# Side-chain changes in a nanobody designed against HapK

The target is the REDY-like protein HapK from Pseudomonadota: MTTVIVLFNLKPGVSVADYERFARETDLPIVNKLPSVNHFEVLRSTGLLGGGNAPFQYIEILRLKSLEALGNDVSSDTMKRVAAEFRKLADNPQFILTESVGAQQ

The binder begins as this nanobody: EVQLVESGGGLVQAGESLRLSCAASGSLPNVYSMGWYRQPPGKQREGVAAIIFGLFENYAESVKGRFAISKANAKNTVYLQMNSLRPEDTAVYYCKVDKPSGSYWGQGTQVTVSS

Co-folded model of the target and the binder:
């Protein structure tokens, strides 16, 4: 099982409302239905625990069956359109490949 | 197995441009990332730019707005257009390809930017 963490800020001029509408209505429903996806969620940062601004506005957690399976799913026309909408909203998103340190899965 | 051949490096003056190429061959199915890293003199190798799943471009902050990554799918070639070069861009530039099974690196091409 593979987890990808996506970190990003919104592009200049993109409103929170517009991005979160895309996330709720398009990104979350479609991506969570992909065969390769065990779990997908989008988190909005509300600040550092001790106060101040978090380094990223949004964190996505994408728990996958495998990267190979995801690669097959994202080649569809539907996923190409979803990805194109995301690219208009997110500024230089960072995709971080992770491996569990202590979990069995 | 993936083989990578970089080209396009050289010596240029600050403010000039270079275009790097990386031709990939071999076992290319399931490549999820193609991109560029660089190693400045006396420093650690650092990411420069990448194309992920053929859909998303990422850039290091130090090159954002000056460098552009692109891919010619028919040729399995990724390019790095480097504009407004600065002396701090001097480094060995490495092409990298990522598959679920592992990463593959080119041999590197030297870019030297003189003031």
């Amino acid at each position: 099982m593979t987890t990808v963490i996506v970190l990003f800020n919104l592009k200049p001029g993109v409103s929170v409302a517009d991005y979160e509408r895309f996330a709720r209505e398009t990104d979350l429903p479609i991506v969570n239905k992909l065969p390769s996806v065990n779990h997908f969620e989008v988190l909005r940062s509300t600040g550092l625990l001790g106060g101040g601004n978090a380094p990223f506005q949004y964190i996505e957690i994408l728990r996958l069956k495998s990267l190979e399976a995801l690669g097959n799913d994202v080649s569809s026309d539907t996923m190409k359109r979803v990805a194109a909408e995301f690219r208009k909203l997110a500024d230089n998103p960072q995709f971080i490949l992770t491996e569990s340190v202590g979990a069995q899965q | 197995e993936v083989q990578l051949v970089e080209s396009g490096g050289g010596l240029v003056q600050a403010g000039e441009s270079l275009r790097l190429s990386c031709a990939a061959s071999g076992s290319l199915p399931n490549v999820y990332s193609m991109g560029w890293y660089r190693q400045p003199p006396g420093k650690q190798r650092e990411g420069v730019a990448a194309i992920i799943f053929g859909l998303f471009e990422n850039y290091a902050e130090s090159v954002k707005g000056r460098f552009a990554i692109s891919k010619a799918n028919a040729k399995n070639t990724v390019y790095l257009q480097m504009n407004s070069l600065r002396p701090e861009d001097t480094a060995v530039y490495y092409c990298k390809v990522d598959k679920p099974s592992g990463s593959y690196w080119g041999q590197g091409t030297q870019v030297t930017v003189s003031s």

Residues are numbered sequentially along each chain, not by an antibody scheme. The site on HapK joins a helical surface, including L67, E68, V74, A83 and F86, to the D91–P93 loop and a strand bearing Q94, F95 and L97. The nanobody meets it mainly through its second binding loop, CDR2, with help from CDR1, CDR3 and the framework.

All structures and binding effects here are computed rather than measured. Each variant is compared with the parent sequence, the best design up to that point.

## 1. D98N

Binder D98, in CDR3, has no steady target contact. With D98N, the binder is predicted to bind about as before, and the change is set aside. The neutral amide makes no steady contact either, although binder N30 loses its hydrogen bond to target E68.

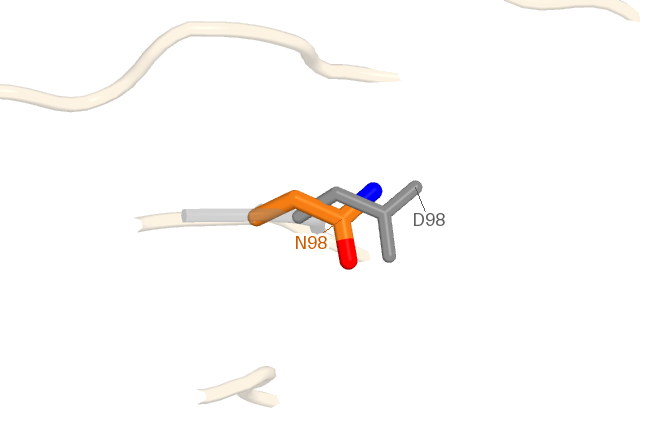
D98N is shown with the old side chain gray and the new one orange; target residues, blue in other close-ups, are too distant to appear. In every panel, a dashed line is a polar contact in that particular model; the description keeps to bonds found in a majority of the models.

## 2. N30E/P100L

Binder N30 packs against and hydrogen-bonds to target E68, while binder P100 rests on target L67. Introducing N30E/P100L is predicted to lower binding, and both are dropped. No reliable bound arrangement emerges. Repulsion between glutamates or loss of proline's rigidity could be responsible.

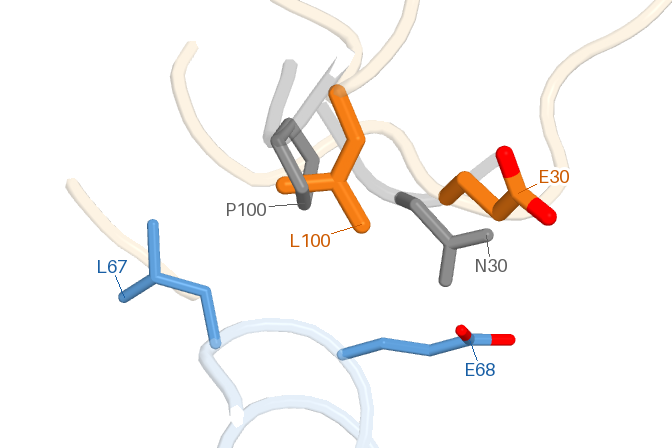
N30E/P100L is shown beside target L67 and E68.

## 3. E57S

Binder E57, in CDR2, only grazes target N92. The predicted effect of E57S is strongly favorable, and this variant becomes the parent sequence. Serine merely brushes target N92 and P93, so direct contacts do not explain the gain. A small, uncharged residue may help the loop settle.

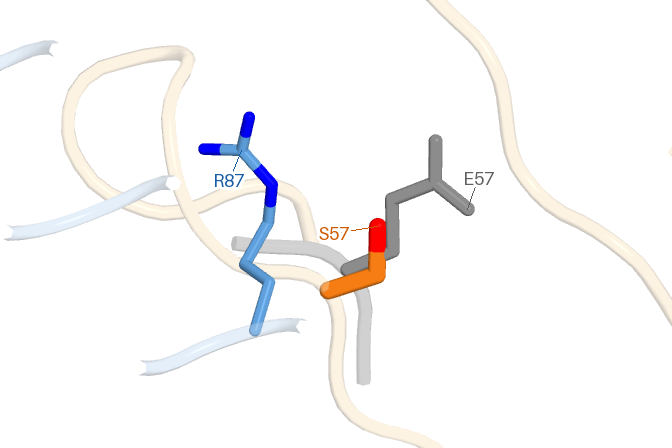
E57S is shown with target R87.

## 4. P100L

Binder P100, in CDR3, now lies against target E68. Placed alone in the parent sequence, P100L shifts predicted binding sharply downward and is rejected. The binder can no longer be positioned with confidence. Proline restricts the backbone and may hold CDR3 in a useful shape.

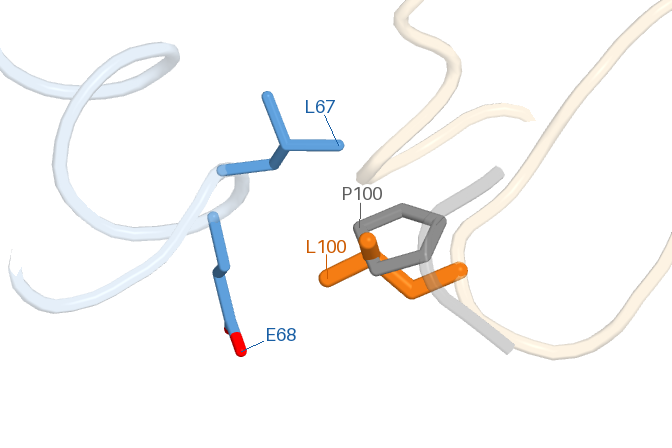
P100L is shown near target L67 and E68.

## 5. F56M

Binder F56 sits among target A83, F86, R87 and F95, spanning helix and strand. With F56M, the binder is expected to bind less readily, so phenylalanine stays. Methionine reaches the same residues, suggesting that a flat, rigid ring fills this space better than a flexible chain.

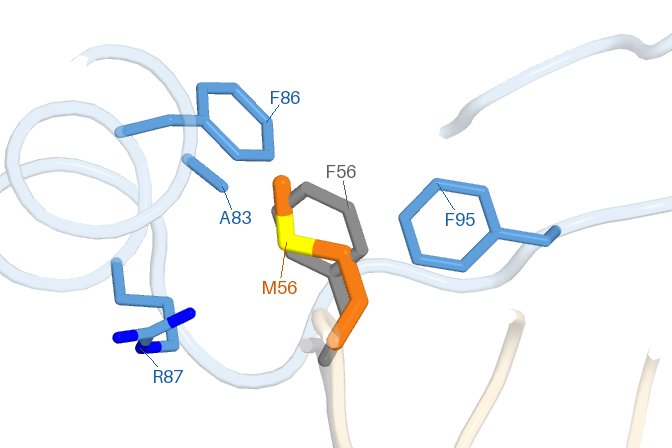
F56M is shown among target A83, F86, R87 and F95.

## 6. F53R

Binder F53, in CDR2, covers the helical target residues L70, G71 and V74. Introducing F53R is predicted to lower binding greatly, and it is discarded. The bound geometry becomes uncertain, plausibly because this nonpolar patch offers little to compensate for burying a charge.

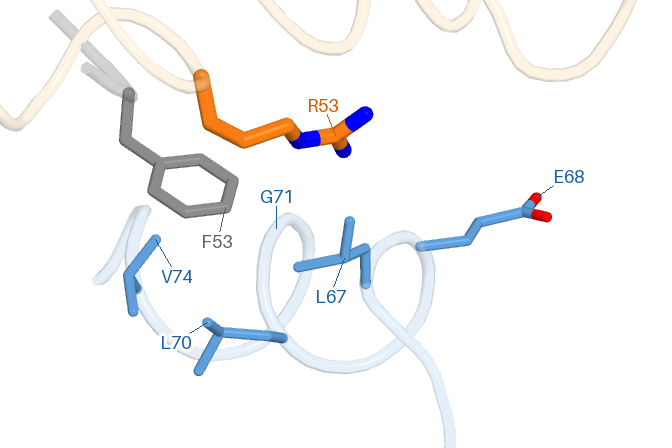
F53R is shown with target L67, E68, L70, G71 and V74.

## 7. F53I

F53I replaces the same ring over target L70, G71 and V74 with a branched hydrophobic side chain. The prediction is strongly unfavorable, and F53 remains. Isoleucine retains only target V74. Hydrophobicity alone seems insufficient, perhaps because a broad ring can lie over the surface that glycine leaves open.

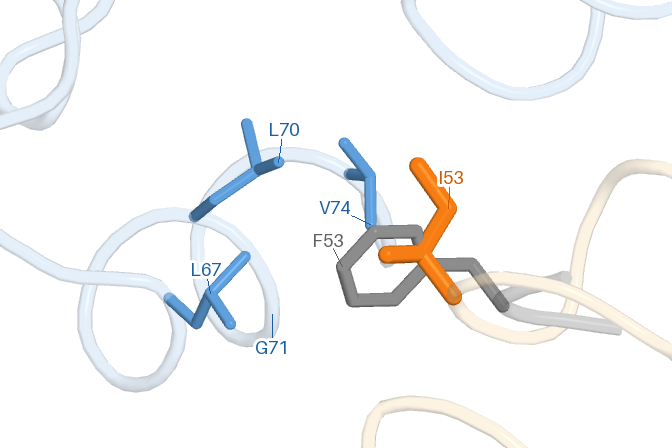
F53I is shown against target L67, L70, G71 and V74.

## 8. F56L/S57D

Binder F56 contacts target A83, F86, R87 and F95, while binder S57 skims target N92 and P93. In the parent sequence, F56L/S57D shifts modelled binding unfavorably and is not kept. Leucine loses target R87, and aspartate stays as peripheral as serine. Reduced packing, the restored negative charge or both may account for the decline.

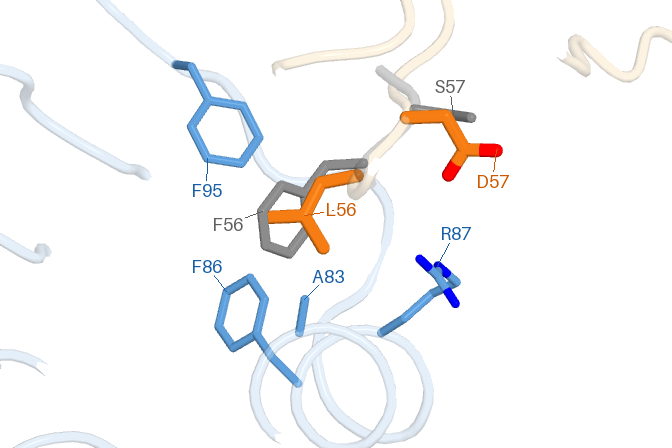
F56L/S57D is shown with target A83, F86, R87 and F95.

## 9. Y59P

Binder Y59 hydrogen-bonds through its backbone to target N92. Carrying Y59P, the binder is predicted to bind far less readily, and the change is dropped. Proline keeps a backbone bond and adds packing against N92, so the contacts do not explain the loss. Its ring may strain this end of CDR2.

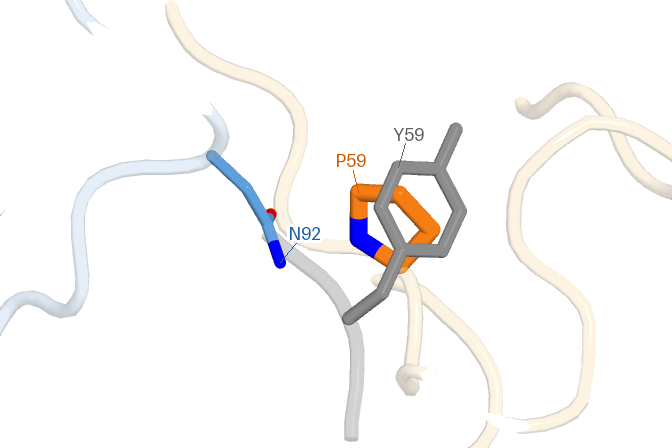
Y59P is shown beside target N92.

## 10. F53H

F53H puts a smaller, polar ring where binder F53 meets target L70, G71 and V74. Introducing it is expected to lower binding markedly, so the parent sequence stands.

Histidine keeps those contacts and hydrogen-bonds to the backbone of target L67. Binder N58 gains packing on target F95 and a hydrogen bond to its backbone, while binder F56 loses target F86. The added bonds apparently fail to offset a polar ring on a nonpolar patch.

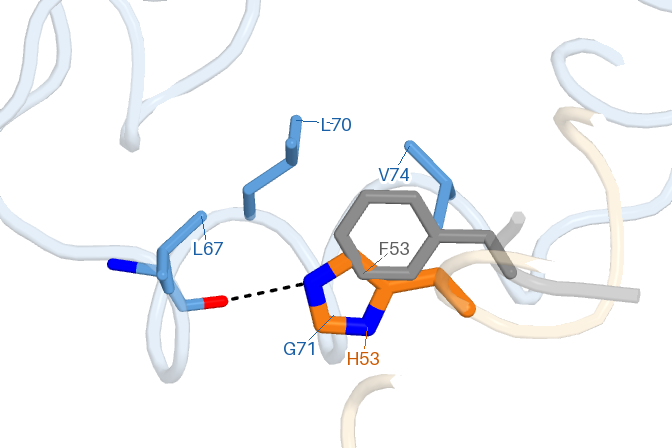
F53H is shown with target L67, L70, G71 and V74.

## 11. Y32F

Binder Y32, in CDR1, packs against target L67 and L97. Y32F removes only its hydroxyl, yet the computed effect is strongly unfavorable, and tyrosine is retained. Phenylalanine keeps L67 but loses L97, while binder F53 and K64 lose packing on target G71 and N92, respectively. The hydroxyl may help set the orientation of the whole binder.

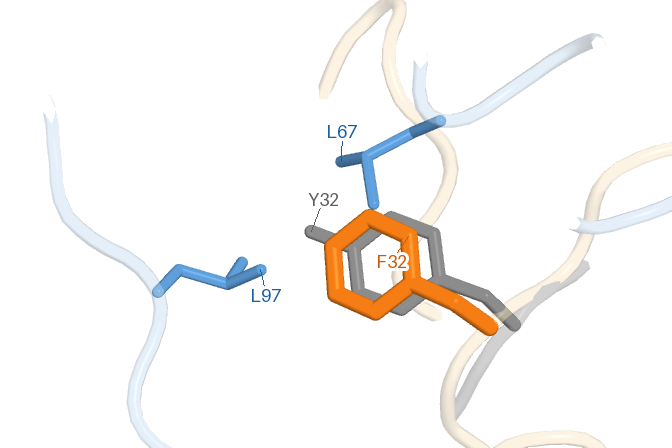
Y32F is shown near target L67 and L97.

## 12. Y59D

Y59D puts a short acidic side chain on the binder residue whose backbone bonds to target N92. Placed in the parent sequence, it shifts predicted binding steeply downward and is rejected. Aspartate loses the bond and hardly reaches N92, and binder K64 stops packing there. Tyrosine's bulk may support this edge of the interface.

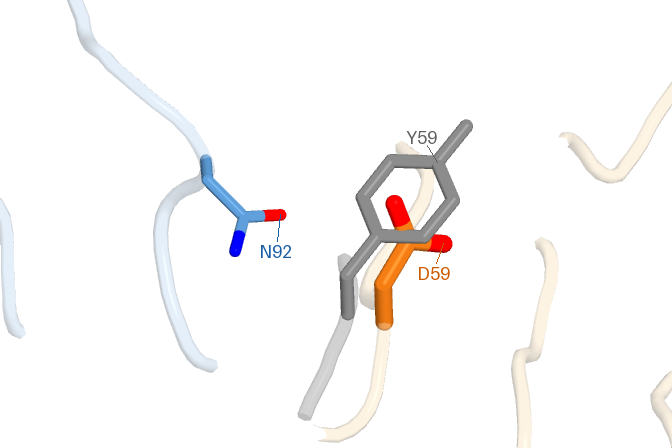
Y59D is shown with target N92.

## 13. N58T

In the current parent sequence, binder N58 only lightly touches target N92, P93 and Q94. With N58T, the binder is predicted to bind more readily, and the change is carried forward alongside E57S. Threonine hydrogen-bonds to target Q94 and the backbone of target P93. Its short, branched side chain probably holds the hydroxyl in a suitable position.

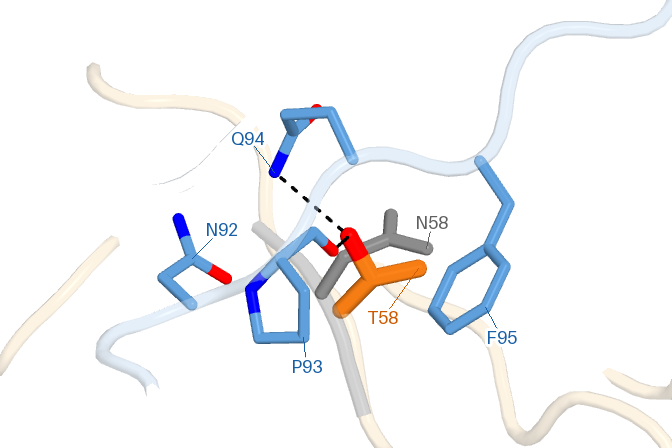
N58T is shown along target N92, P93, Q94 and F95.

## 14. F56N

F56N substitutes a small amide for the binder ring contacting target A83, F86, R87 and F95. Introducing it is predicted to lower binding severely, and it is discarded. Asparagine keeps only F95, although binder F53 gains target L67. As with methionine and leucine, the likely shortfall is in filling a space suited to an aromatic ring.

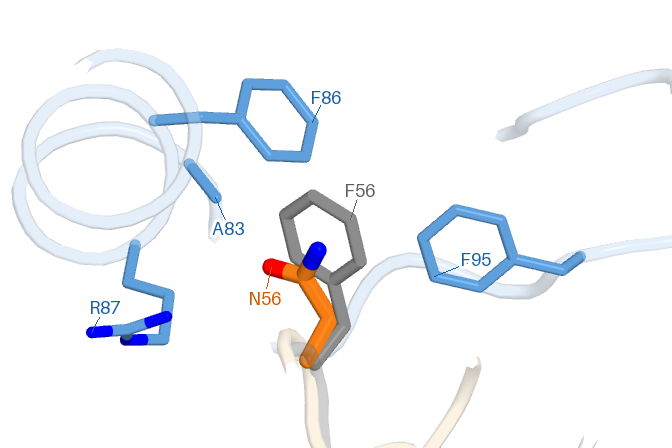
F56N is shown among target A83, F86, R87 and F95.

## 15. F53Y/L55S

Binder F53 covers target L70, G71 and V74, while binder L55 packs against target V74 and A83 and bonds through its backbone to target R87. F53Y/L55S has essentially no predicted effect and is not adopted.

Tyrosine preserves the ring contacts and adds a hydrogen bond to the backbone of target L67. Serine keeps the backbone bond but loses leucine's packing. Both changes may be neutral, or a gain may cancel a loss.

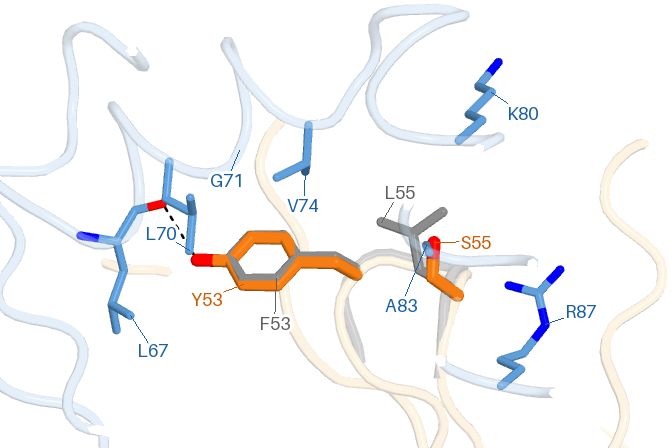
F53Y/L55S is shown with target L67, L70, G71, V74, K80, A83 and R87.

## 16. I52V/S57H

Binder I52 rests on target F95, and binder S57 grazes target N92 and P93. In the parent sequence, I52V/S57H shifts computed binding very unfavorably and is dropped. Both positions keep their contacts, but binder F53 trades target G71 and V74 for L67. The shorter valine or the bulkier histidine could be displacing CDR2.

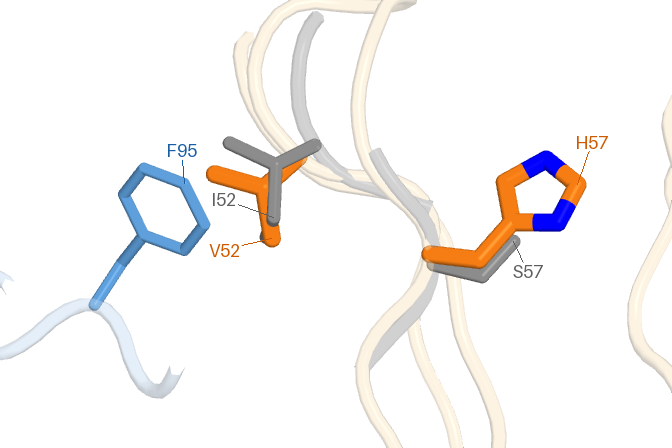
I52V/S57H is shown with target F95.

## 17. Y59R

Binder Y59 now makes backbone hydrogen bonds to target N92 and Q94 and packs against N92. With Y59R, the binder is expected to bind less readily, so tyrosine stays. Only the bond to N92 survives. A flexible, charged chain may brace this segment less well than the ring does.

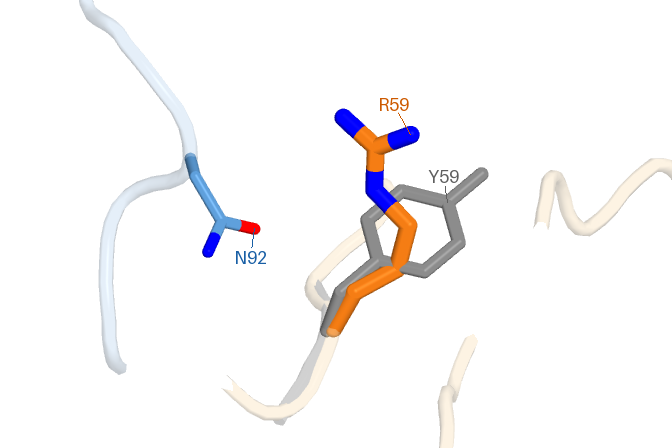
Y59R is shown beside target N92.

## 18. P29K/D98N

Neither binder P29, in CDR1, nor binder D98 steadily contacts the target. Introducing P29K/D98N is predicted to raise binding, and both changes are kept. The new residues also lack steady contacts, leaving the gain unexplained by the interface. A more positive binder might suit the acidic target E68, or CDR1 might relax. D98N alone is about neutral in the starting sequence, but P29K is never tested alone, so the credit belongs to the pair.

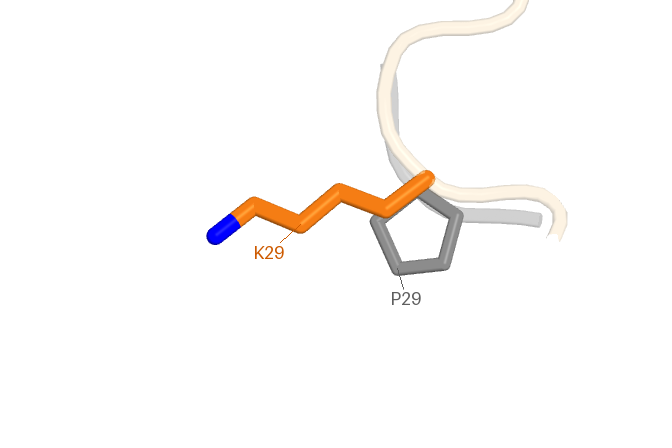
P29K is shown, with no target residue near enough to be drawn.

## The final design and what HapK favors

The best design carries P29K/E57S/N58T/D98N: EVQLVESGGGLVQAGESLRLSCAASGSLKNVYSMGWYRQPPGKQREGVAAIIFGLFSTYAESVKGRFAISKANAKNTVYLQMNSLRPEDTAVYYCKVNKPSGSYWGQGTQVTVSS

It is predicted to bind far better than the starting nanobody, and its interface is modelled with confidence.

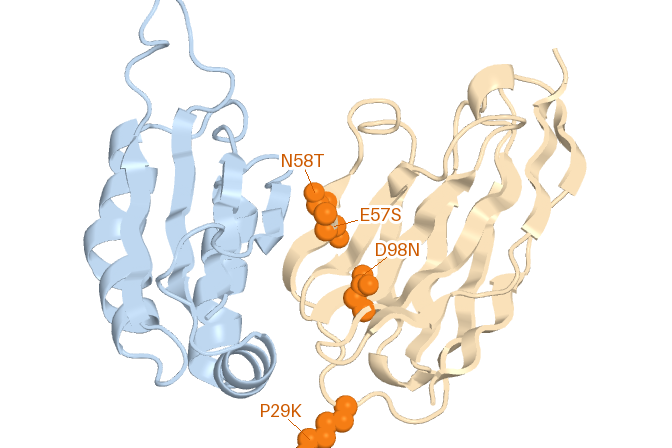
The final complex is shown with HapK pale blue, the binder pale orange and the changed side chains as orange spheres.

The predictions favor an aromatic core in CDR2, with binder F53 over target L70, G71 and V74, and binder F56 among target A83, F86, R87 and F95. Tyrosine at binder position 53 appears tolerable, at least alongside L55S. Binder I52 and L55 add nonpolar packing, though neither is tested in isolation.

Along the target's loop and strand, the predictions favor a small, neutral serine at binder position 57, a hydrogen-bonding threonine at 58 and tyrosine at 59, with binder K64 forming a salt bridge to target D91. Near target L67 and E68, they favor keeping binder Y32, with its hydroxyl, and P100. Away from direct contact, they favor binder K29 and N98 together.

They disfavor aliphatic, charged or small polar replacements for the binder's core rings, and proline or charged residues at its position 59. Additional hydrogen bonds appear useful only when the nonpolar core remains intact.